Scientist: One helix of this site carries a tryptophan, with a glutamate and an arginine close by in its sequence. It belongs to UDP-4-amino-4,6-dideoxy-N-acetyl-beta-L-altrosamine N-acetyltransferase from Bacillaceae, an enzyme that moves an acetyl group onto a sugar nucleotide. What do we have to work with?

Colleague: A nanobody is modelled against that surface. Every structure and every effect on binding discussed here is computed by a structure prediction model judging the interface; none is measured. Both chains are numbered sequentially from their first residue.

Target sequence: MMELRELTEEYLPIVLQWRNSDHVRFVMYNQDKISWEEHQSWFERISNNPAHRVFLYFAEQKPLGLVQISEINKNHKRCYWGFYIGEKDAPKGSGTKMGQLAIDKMFSDLQMNKICAEVMETNKISLAYHKKLGFEREGLFKQHIKNGDSYLNVVTMALLRENWKG

Starting nanobody: QVQLVESGGGLVQPGGSLRLSCAASGFPLSYYSNYWVRQAPGKGPEWLSHMNRDGEPTKYTDSVKGRFTISRDNAKNTLYLQMNSLKPDDTAVYYCVAESVLDFYLAYWGQGTQVTVSS

This is the structural model for those sequences.
């Protein structure tokens, strides 16, 4: 069975392992490896912030990926999301199933109207993934992330509840 | 140059007030979550208050609730912490933090400003 479960302390080691892996790390804004101490500090902060929820995607009782729902604003019914599949050997379609479950949760359980995403322009896989799920581009943050001696653009995208066919 | 600079700290008697400022340059504060964090000698960091990207305060820790107020002026690109009814236990270095809401670990920290509350 496939499901989302709220992140608990038990899974912090595997989440850190995923975050520090090359296939995850190099598509993040901060591409440096993360220490255990930084990771624990992050978990403490999100545990005290109801506008920031983190879930693990499970298939057949195995954690495969992570979904972050952030900047949850109940007044504007708007949130942001980010995600990755942590396990390199995850079954085909895991990313799509994880995304569907997360979007359903954001529109149904969290009662959002709009889901926003920020995707590095160089991350063509994520851009295509969002378009496949029905996200539409809304803009571009030029030179938004410093990367060494250069800068990266960030594409802004969003999905409205009325357009979700989930 | 991405930079956060805190100011407004100092020595104050119990019951007094201070207003801390955190001026950001090189990026808009409104693109990030904003926090005030303090660290007293020999203690771990205490995350006091949070403001979301829309400029809404969303959290105050119990030790400061009702006494401290976070605010942001987007035109000046500056975060504020108004601290009233100060107590000796509020003595610490105070930092502002701008944290990405989409990458767990991209955060910018100021150098901190010392607040000392004593008779």
């Amino acid at each position: 069975m496939m499901e989302l479960r709220e992140l608990t302390e038990e899974y912090l080691p595997i989440v850190l392992q995923w975050r520090n892996s090359d296939h995850v790390r190099f598509v993040m804004y901060n591409q440096d490896k993360i220490s255990w101490e930084e990771h624990q500090s992050w978990f403490e902060r999100i545990s005290n912030n109801p506008a920031h929820r983190v879930f693990l995607y499970f298939a057949e009782q195995k954690p495969l990926g992570l979904v972050q729902i952030s900047e949850i604003n109940k007044n504007h019914k708007r949130c942001y999301w980010g995600f990755y599949i942590g396990e390199k050997d995850a079954p085909k379609g895991s990313g799509t199933k994880m995304g569907q479950l997360a979007i359903d949760k954001m529109f149904s359980d969290l009662q959002m109207n709009k889901i926003c995403a920020e995707v590095m322009e160089t991350n063509k896989i994520s851009l295509a993934y969002h378009k496949k799920l029905g996200f539409e581009r809304e803009g571009l943050f030029k030179q938004h992330i410093k990367n060494g001696d250069s800068y990266l653009n960030v594409v802004t995208m969003a999905l409205l509840r009325e357009n979700w066919k989930g | 140059q991405v930079q956060l600079v805190e100011s407004g700290g100092g020595l104050v008697q119990p019951g007094g007030s201070l207003r801390l400022s955190c001026a950001a340059s090189g990026f808009p504060l409104s693109y990030y979550s904003n926090y005030w964090v303090r660290q007293a000698p020999g203690k771990g960091p205490e995350w006091l208050s949070h403001m979301n990207r829309d400029g809404e305060p969303t959290k105050y820790t119990d030790s400061v609730k009702g006494r401290f107020t976070i605010s942001r002026d987007n035109a000046k690109n500056t975060l504020y912490l108004q601290m009233n009814s100060l107590k000796p236990d509020d003595t610490a270095v105070y930092y502002c933090v701008a944290e990405s809401v989409l990458d767990f670990y991209l955060a910018y920290w100021g150098q901190g400003t010392q607040v000392t509350v004593s008779s």

The tryptophan is the target's Trp42, with Glu44 and Arg45 beside it. Elsewhere the site offers the acids Glu71 and Glu118, and Tyr29 and Asn30 on a loop. In the starting model, the binder's Arg53 and Asp54 in CDR2 and Glu99 in CDR3 pair with target charges, while Phe104 and Tyr105 in CDR3 supply aromatic contact.

Scientist: Take the first mutant, Y31R with L102F. Tyr31 is in CDR1 and lies against the target's His144; Leu102 is in CDR3, against Glu118. What happens?

Colleague: The pair is predicted to improve binding, and both mutations carry forward. Arg31 has no lasting contact of its own, whereas Phe102 reaches Tyr29 and Tyr80 as well as Glu118. A flat aromatic ring probably suits those two tyrosines, though the mutations came together and the gain can't be assigned to either.

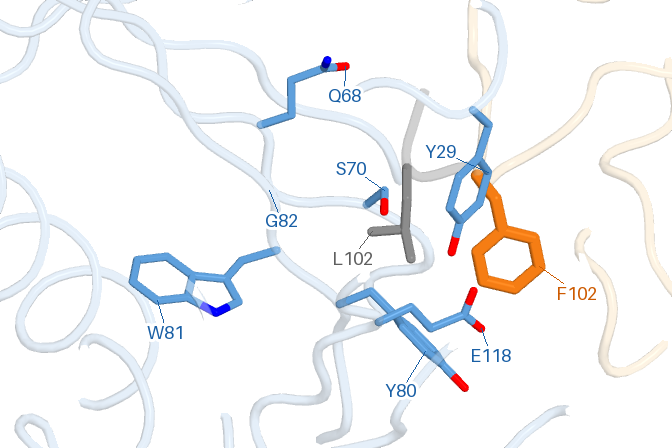
Close-up of L102F, with the old side chain gray, the new one orange and the target's residues blue, among them Tyr29, Tyr80 and Glu118. In every panel, a dashed line is a polar contact in that particular model; the text follows the consensus of the predictions, so the two can differ.

Scientist: Next is S33T, also in CDR1. Ser33 only grazes the target's Asn49 and Glu71. Does one extra methyl matter?

Colleague: This mutant scores below the running best, so Ser33 stays. Thr33 still grazes Asn49 but leaves Glu71. Around it, the binder's Tyr35 loses a hydrogen bond to the backbone of Arg45, and His50 loses one to Asn49. Perhaps the added bulk disturbs a snug spot; new salt bridges from Arg53 to Glu118 and Asp103 to Arg19 don't make up for it.

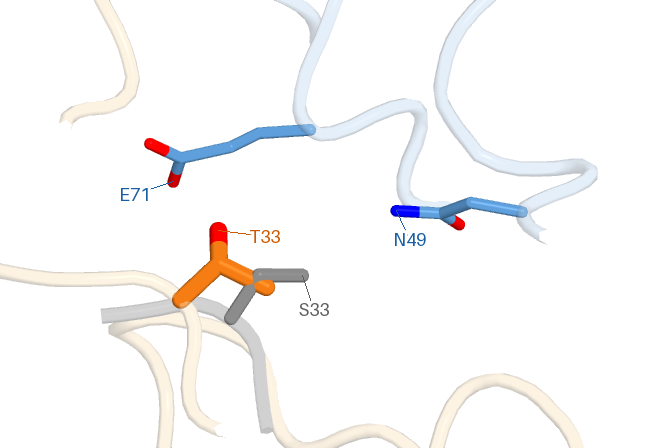
Close-up of S33T near the target's Asn49 and Glu71.

Scientist: Then a triple mutant: N52S in CDR2, with F102I and A107S in CDR3. Asn52 sits lightly by Glu71 and Asn73, Phe102 is the new ring, and Ala107 touches Arg45.

Colleague: Binding is predicted to be about the same, and the running best is kept. Ile102 holds on to Tyr29 and Glu118 but gives up Tyr80, and Ser107 has no lasting contact. Ser33 gains a hydrogen bond to Glu71, while Tyr35 loses its contacts with Asn49. The likeliest reading is that small gains and losses cancel, which says little about any one of the three.

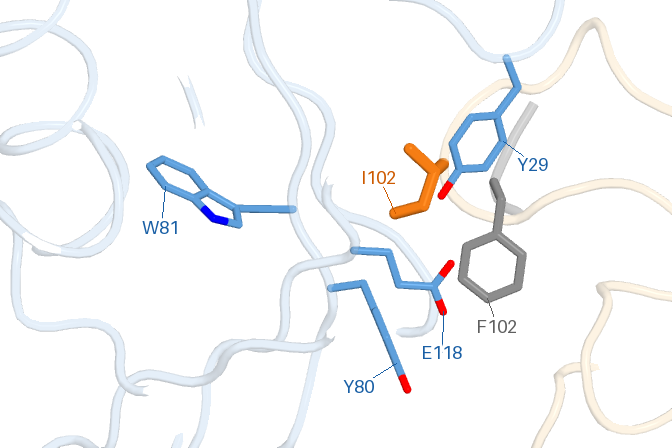
Close-up of F102I near the target's Tyr29, Tyr80 and Glu118.

Scientist: L106P changes a CDR3 leucine that has no lasting contact in the running best. What does a proline do there?

Colleague: It makes the nanobody more likely to bind, by the model, and P106 is carried forward. Pro106 itself merely brushes Glu38. The larger changes are nearby: Asp103 now hydrogen-bonds to the backbone of Tyr29 and Asn30, and Phe104 reaches Trp42, although Tyr105 loses Arg19 and His39. Since proline is rigid, it may help by holding the loop in a useful shape rather than by touching the target.

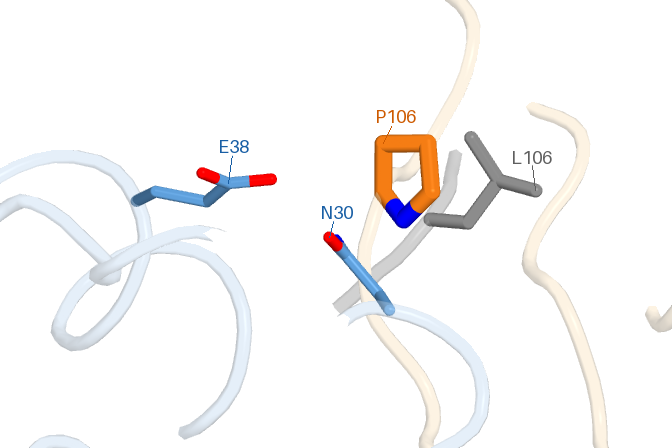
Close-up of L106P near the target's Asn30 and Glu38.

Scientist: Now F104L. Phe104, in CDR3, lies against Trp42, His52, Gln68 and Ser70, and its backbone hydrogen-bonds to Arg45. Leucine is greasy too, so is it a fair substitute?

Colleague: Not according to the model: the predicted interaction gets much weaker, and Phe104 stays. Leu104 keeps only Trp42, losing the other three neighbors and the backbone hydrogen bond. Tyr105 regains Arg19 and His39, to no overall benefit. The inference is that this position needs the reach of an aromatic ring, not just a hydrophobic side chain.

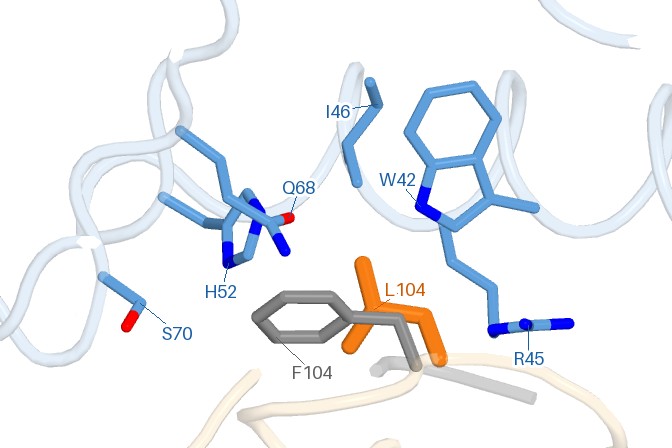
Close-up of F104L near the target's Trp42, Arg45, His52, Gln68 and Ser70.

Scientist: T58I is in CDR2, where Thr58 rests on the target's Pro50. Would a greasier side chain hold that proline better?

Colleague: The mutation is predicted to impair binding, so threonine remains. Ile58 does touch more, adding Ala51 to Pro50. Yet next door Lys59 loses its hydrogen bond to Asn48, and Tyr35 loses its contact with Asn49 and its bond to the backbone of Arg45. Bulk at the edge of a polar patch may cost more than it brings.

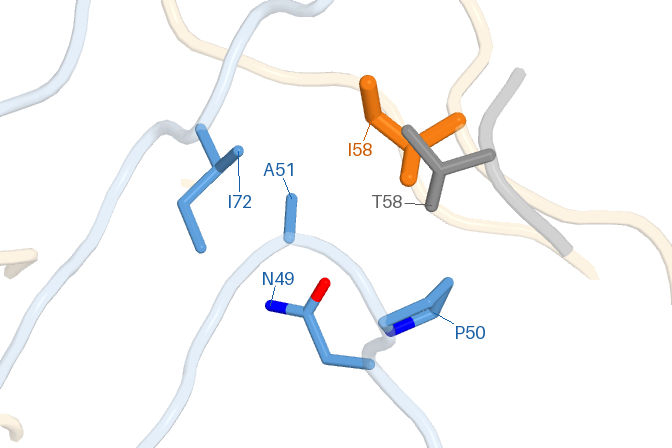
Close-up of T58I near the target's Asn49, Pro50 and Ala51.

Scientist: Another triple: Y35F in CDR1, with S100N and V101I in CDR3. Tyr35 touches Arg45 and Asn49 and hydrogen-bonds to both, Ser100 has no lasting contact, and Val101 sits against Glu71.

Colleague: Together they score above the running best, and all three are kept. Phe35 stays against Arg45 and Asn49 without the hydrogen bonds, Asn100 now grazes Tyr29, and Ile101 keeps Glu71. Arg53 also gains a hydrogen bond to Tyr80. Losing two hydrogen bonds would not normally look helpful, and the contacts don't show which mutation pays for it.

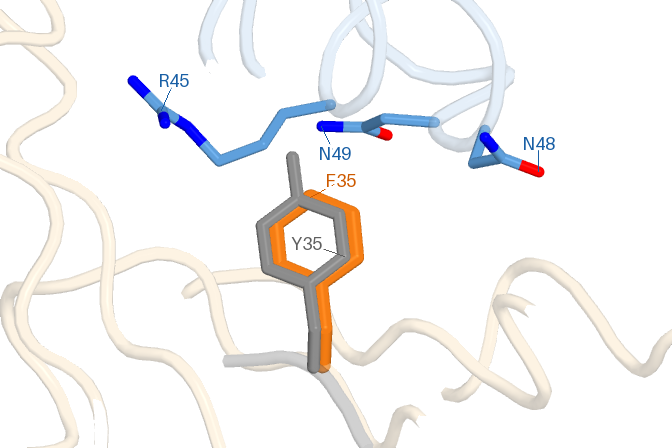
Close-up of Y35F near the target's Arg45, Asn48 and Asn49.

Scientist: Back to position 104 with F104T. Threonine is smaller than leucine, but it can hydrogen-bond.

Colleague: The modelled interaction gets weaker, and Phe104 stays again. Thr104 keeps contact with Trp42, adds a hydrogen bond to it, and retains the backbone bond to Arg45. What goes is the contact with His52, Gln68 and Ser70. Leucine lost those same three, so the broad contact of the ring is probably what counts.

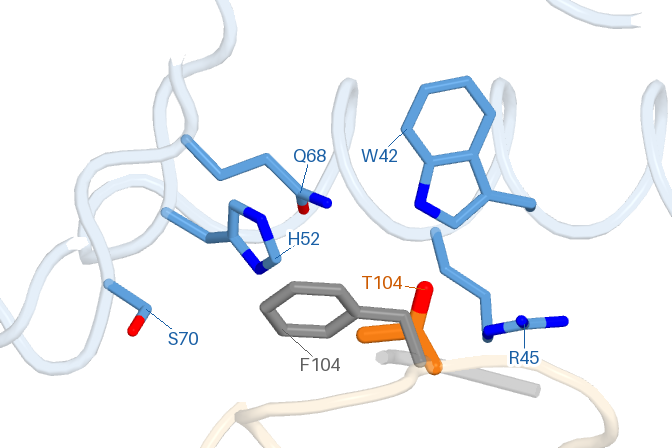
Close-up of F104T near the target's Trp42, Arg45, His52, Gln68 and Ser70.

Scientist: Next door is Y105P. Tyr105 touches Ile34, Glu38, His39 and Trp42, with a hydrogen bond to His39. Proline worked at 106; how about here?

Colleague: Here it is predicted to impair binding badly, and the tyrosine is kept. Pro105 holds only Ile34 and Glu38. Phe104 is disturbed as well, losing His52 and Ser70, and Arg53 trades its salt bridge with Glu71 for one with Glu118. A rigid residue seems to suit 106 but not 105, possibly because it forces the neighboring loop out of place.

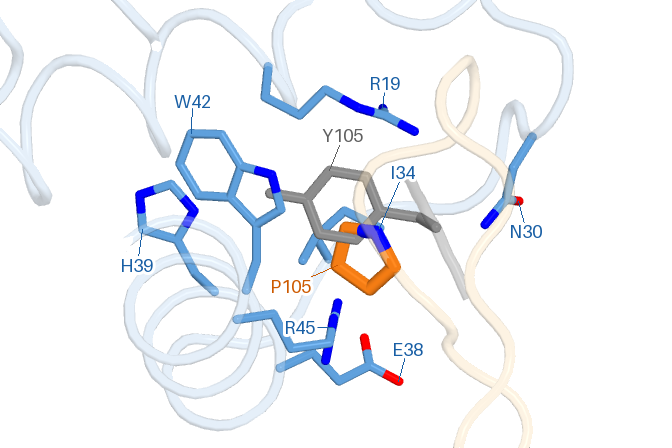
Close-up of Y105P near the target's Ile34, Glu38, His39 and Trp42.

Scientist: Three CDR3 mutations come together next: F102L, D103S and P106S. Phe102 lies against Tyr29 and Glu118. Asp103 forms a salt bridge with Arg19 and hydrogen-bonds to the backbone of Tyr29 and Asn30. Pro106 grazes Asn30.

Colleague: This mutant is far less likely to bind, by the model, and none of the three is adopted. Leu102 swaps Tyr29 for Tyr80, Ser103 keeps only a contact with Tyr29, and Ser106 still grazes Asn30. Phe104 also loses Trp42, His52 and its backbone bond to Arg45. Serine has no charge to offer Arg19, a plausible part of the loss, but the set can't be separated.

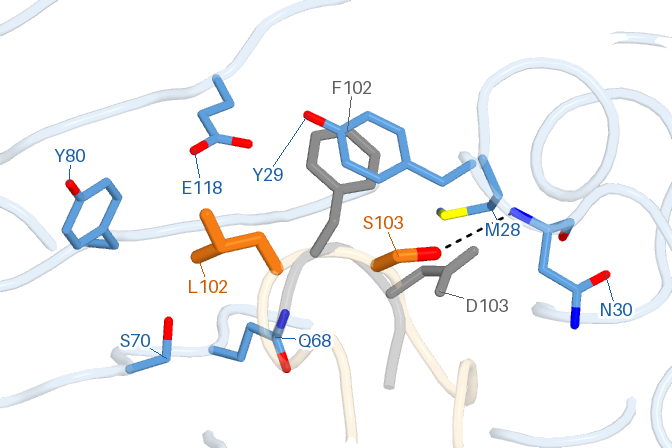
Close-up of D103S and F102L near the target's Met28, Tyr29, Asn30, Tyr80 and Glu118.

Scientist: What about N52D in CDR2 with Y105I in CDR3?

Colleague: The pair scores far below the running best, so both are dropped. Position 105 doesn't look like the obvious culprit: Ile105 keeps all four of tyrosine's neighbors, adds Arg19, and its backbone hydrogen-bonds to Arg45. Asp52 still grazes Glu71 and Asn73, but now brings a negative charge near an acid. That repulsion may contribute, though the pair alone can't prove it. Asp54 also loses its hydrogen bond to Asn73.

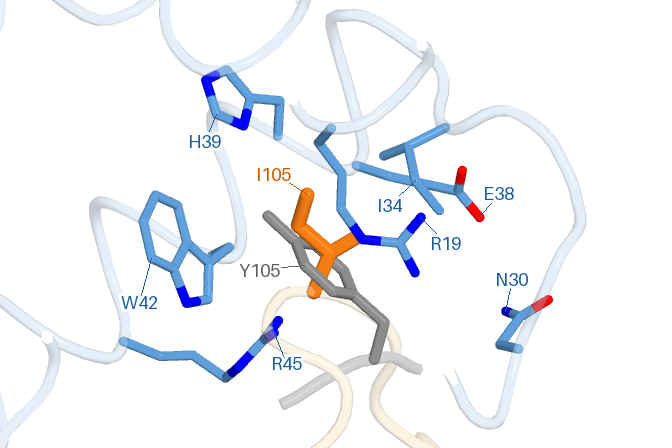
Close-up of Y105I near the target's Arg19, Ile34, Glu38, His39, Trp42 and Arg45.

Scientist: Y105V tests the position on its own, with a smaller branched side chain.

Colleague: Predicted binding is essentially unchanged, and Tyr105 remains in the running best. Val105 gives up His39, hydrogen bond included, but keeps Ile34, Glu38 and Trp42, and its backbone bonds to Arg45. Elsewhere, Arg53 exchanges Glu71 for Glu118. So the tyrosine's ring and hydroxyl appear dispensable, unlike the ring at 104.

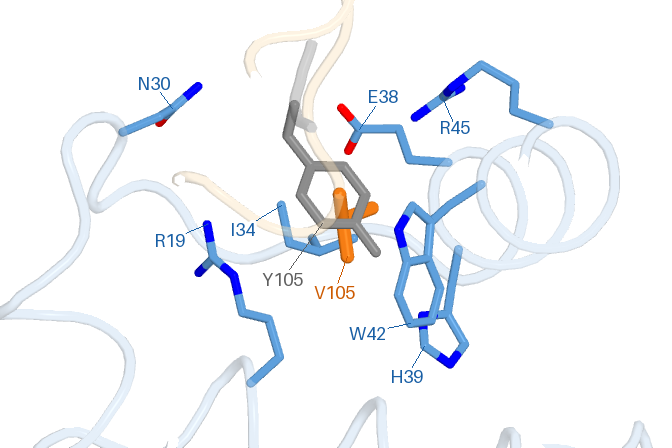
Close-up of Y105V near the target's Ile34, Glu38, His39, Trp42 and Arg45.

Scientist: Now the charges: R53L and D54K in CDR2, with E99S in CDR3. Arg53 pairs with Glu71, Asp54 with Arg78, and Glu99 with Arg45.

Colleague: Binding is predicted to be much poorer, and all three original residues stay. The model no longer places these side chains reliably, so there are no new contacts worth reading. The simplest inference is electrostatic: Leu53 and Ser99 abandon charged partners, and Lys54 sets a positive charge against Arg78. How the damage divides among them is unknown.

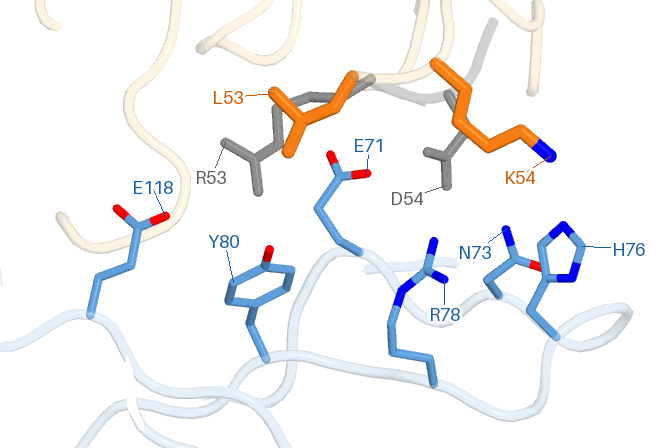
Close-up of R53L and D54K near the target's Glu71, Asn73, Arg78, Tyr80 and Glu118.

Scientist: E99W with D103S puts a large aromatic near Trp42 and removes the CDR3 aspartate's charge. Can contact area replace charge?

Colleague: Not in this model: the mutant falls far below the running best and is set aside. Trp99 does gain broad contact, with Trp42, Arg45, Ile46 and His52, but the salt bridge to Arg45 is gone. Ser103 only grazes Tyr29 and Asn30, and Phe104 loses His52 and Ser70. Lost charge pairing probably outweighs the added surface, with the two mutations' shares unresolved.

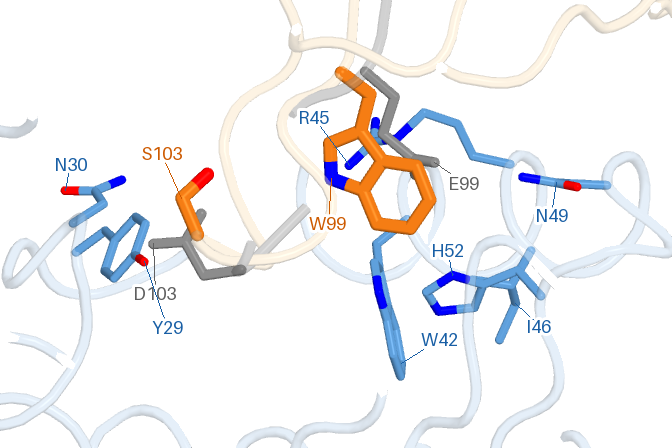
Close-up of E99W and D103S near the target's Tyr29, Asn30, Trp42, Arg45 and His52.

Scientist: P106L puts leucine back at 106, now among different neighbors.

Colleague: It is predicted to impair binding, so proline holds its place. Leu106 makes more contact than proline does, lying against Tyr29. Even so, Asp103 loses its hydrogen bond to the Tyr29 backbone, Glu99 loses contact with Arg45, and Phe104 leaves Trp42. That fits the idea that proline's value lies in shaping the loop.

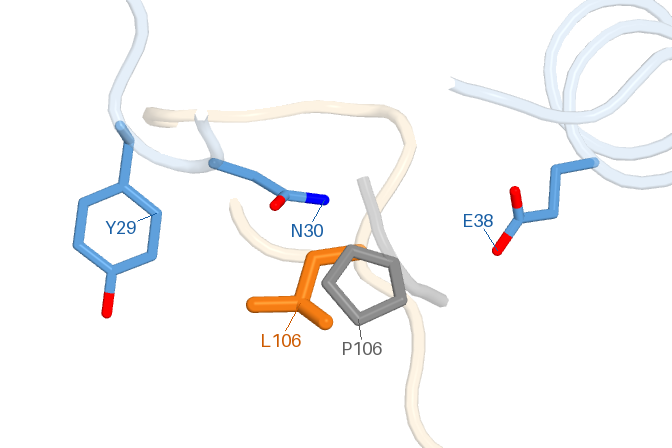
Close-up of P106L near the target's Tyr29, Asn30 and Glu38.

Scientist: And Y105G, which removes the side chain altogether?

Colleague: The modelled interaction gets stronger, and G105 joins the running best. Every side-chain contact at 105 disappears, leaving a backbone hydrogen bond to Arg45. Meanwhile Arg31 forms a salt bridge with Glu118, Ser33 bonds to Asn49, and Trp47 bonds to Glu44. Phe104 does leave Trp42. Glycine's flexibility may let the loop settle better, which would also fit proline's poor showing here.

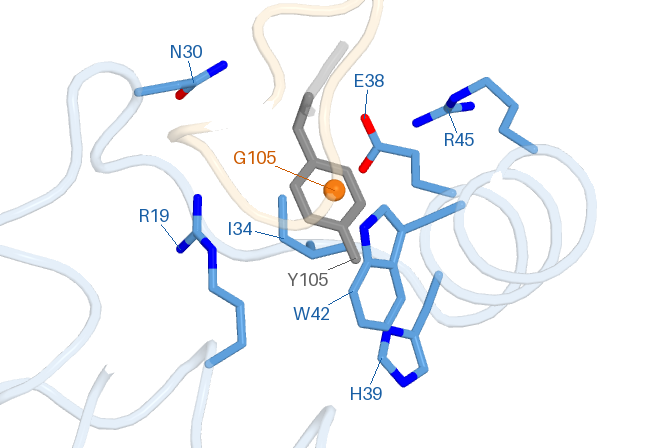
Close-up of Y105G near the target's Ile34, Glu38, His39, Trp42 and Arg45.

Scientist: With Arg31 now paired to Glu118 and touching Phe141, R31N asks whether that charge is needed.

Colleague: By the model, hardly: the score is about level, and Arg31 is retained. Asn31 merely grazes His144. Arg53 regains a salt bridge with Glu71, while Asp54 loses both Asn73 and Arg78. The surviving arginine may cover part of the loss, so the charge at 31 looks optional.

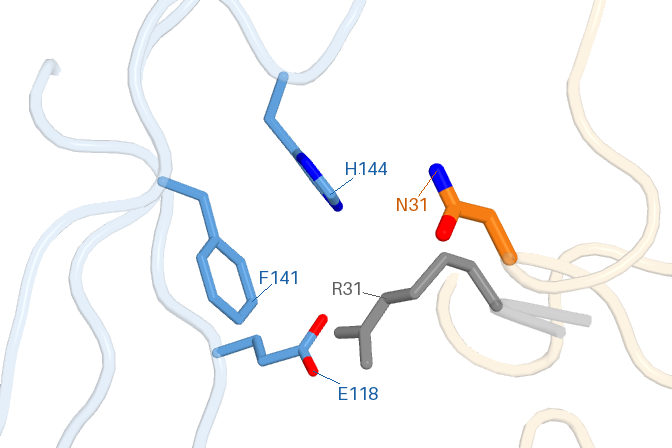
Close-up of R31N near the target's Glu118, Phe141 and His144.

Scientist: Next, N52H and K59Q in CDR2 with G105W in CDR3. Lys59 hydrogen-bonds to Asn48 and touches Pro50.

Colleague: This mutant is predicted to bind far worse, and nothing from it is kept. His52 gains contact and a hydrogen bond with Glu71, and Trp105 covers Arg19, Ile34, Glu38 and Trp42. But Gln59 drops Asn48, and Arg31 loses Glu118. A bulky ring may strain the loop where glycine fits, though the three mutations can't be told apart.

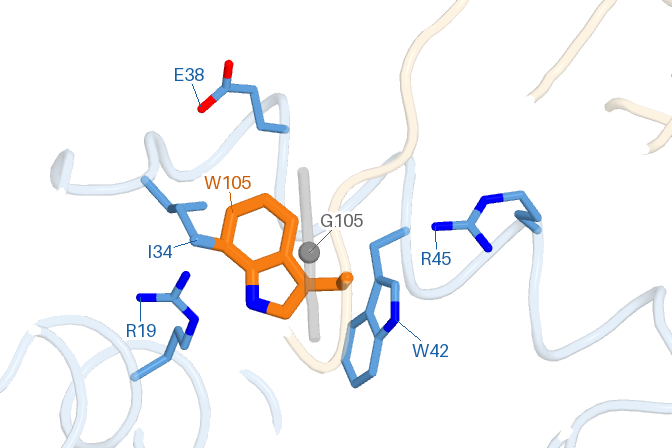
Close-up of G105W near the target's Arg19, Ile34, Glu38, Trp42 and Arg45.

Scientist: That was the last one. Which design stands?

Colleague: The glycine mutant, which is predicted to bind far better than the start. It carries Y31R, Y35F, S100N, V101I, L102F, Y105G and L106P.

Final nanobody: QVQLVESGGGLVQPGGSLRLSCAASGFPLSRYSNFWVRQAPGKGPEWLSHMNRDGEPTKYTDSVKGRFTISRDNAKNTLYLQMNSLKPDDTAVYYCVAENIFDFGPAYWGQGTQVTVSS

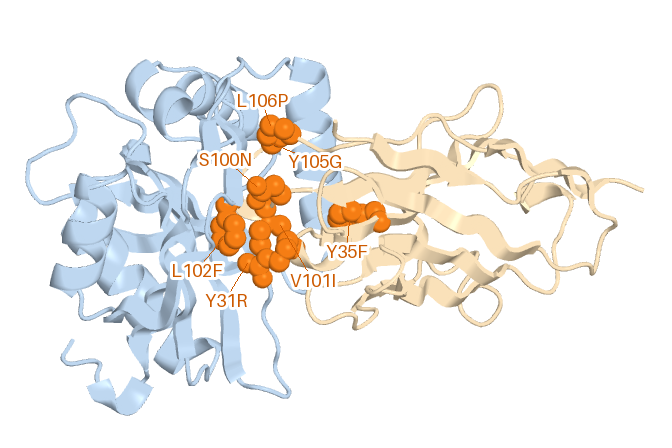
The whole final complex, with the target pale blue, the binder pale orange, and the side chains that differ from the start shown as orange spheres.

Scientist: So what does this target want from a binder?

Colleague: The predictions favor opposite charges first: Arg53 facing Glu71 and Glu118, Asp54 facing Arg78, and Glu99 facing Arg45. Those three were only replaced in groups, so their separate weights stay open. Asp103, whose side chain bonds to the backbone of Tyr29 and Asn30, also looks worth keeping, but its serine version always came with other mutations.

The clearest single position is 104, where phenylalanine outscores both leucine and threonine; in the final model it lies against Leu66, Gln68 and Phe83. An aromatic at 102 is reasonable but less certain. In CDR1 and CDR2, the model favors a small serine at 33 and threonine at 58 over their bulkier replacements, next to Asn49 and Pro50.

For the end of CDR3, it favors glycine at 105 followed by proline at 106. Valine is tolerated in tyrosine's place at 105, but proline is not. What to avoid is giving up charge pairs for greasy surface, adding negative charge beside Glu71, and judging a mutation by its own contacts alone. Several mutants here touch more of the target and are still predicted to bind less well.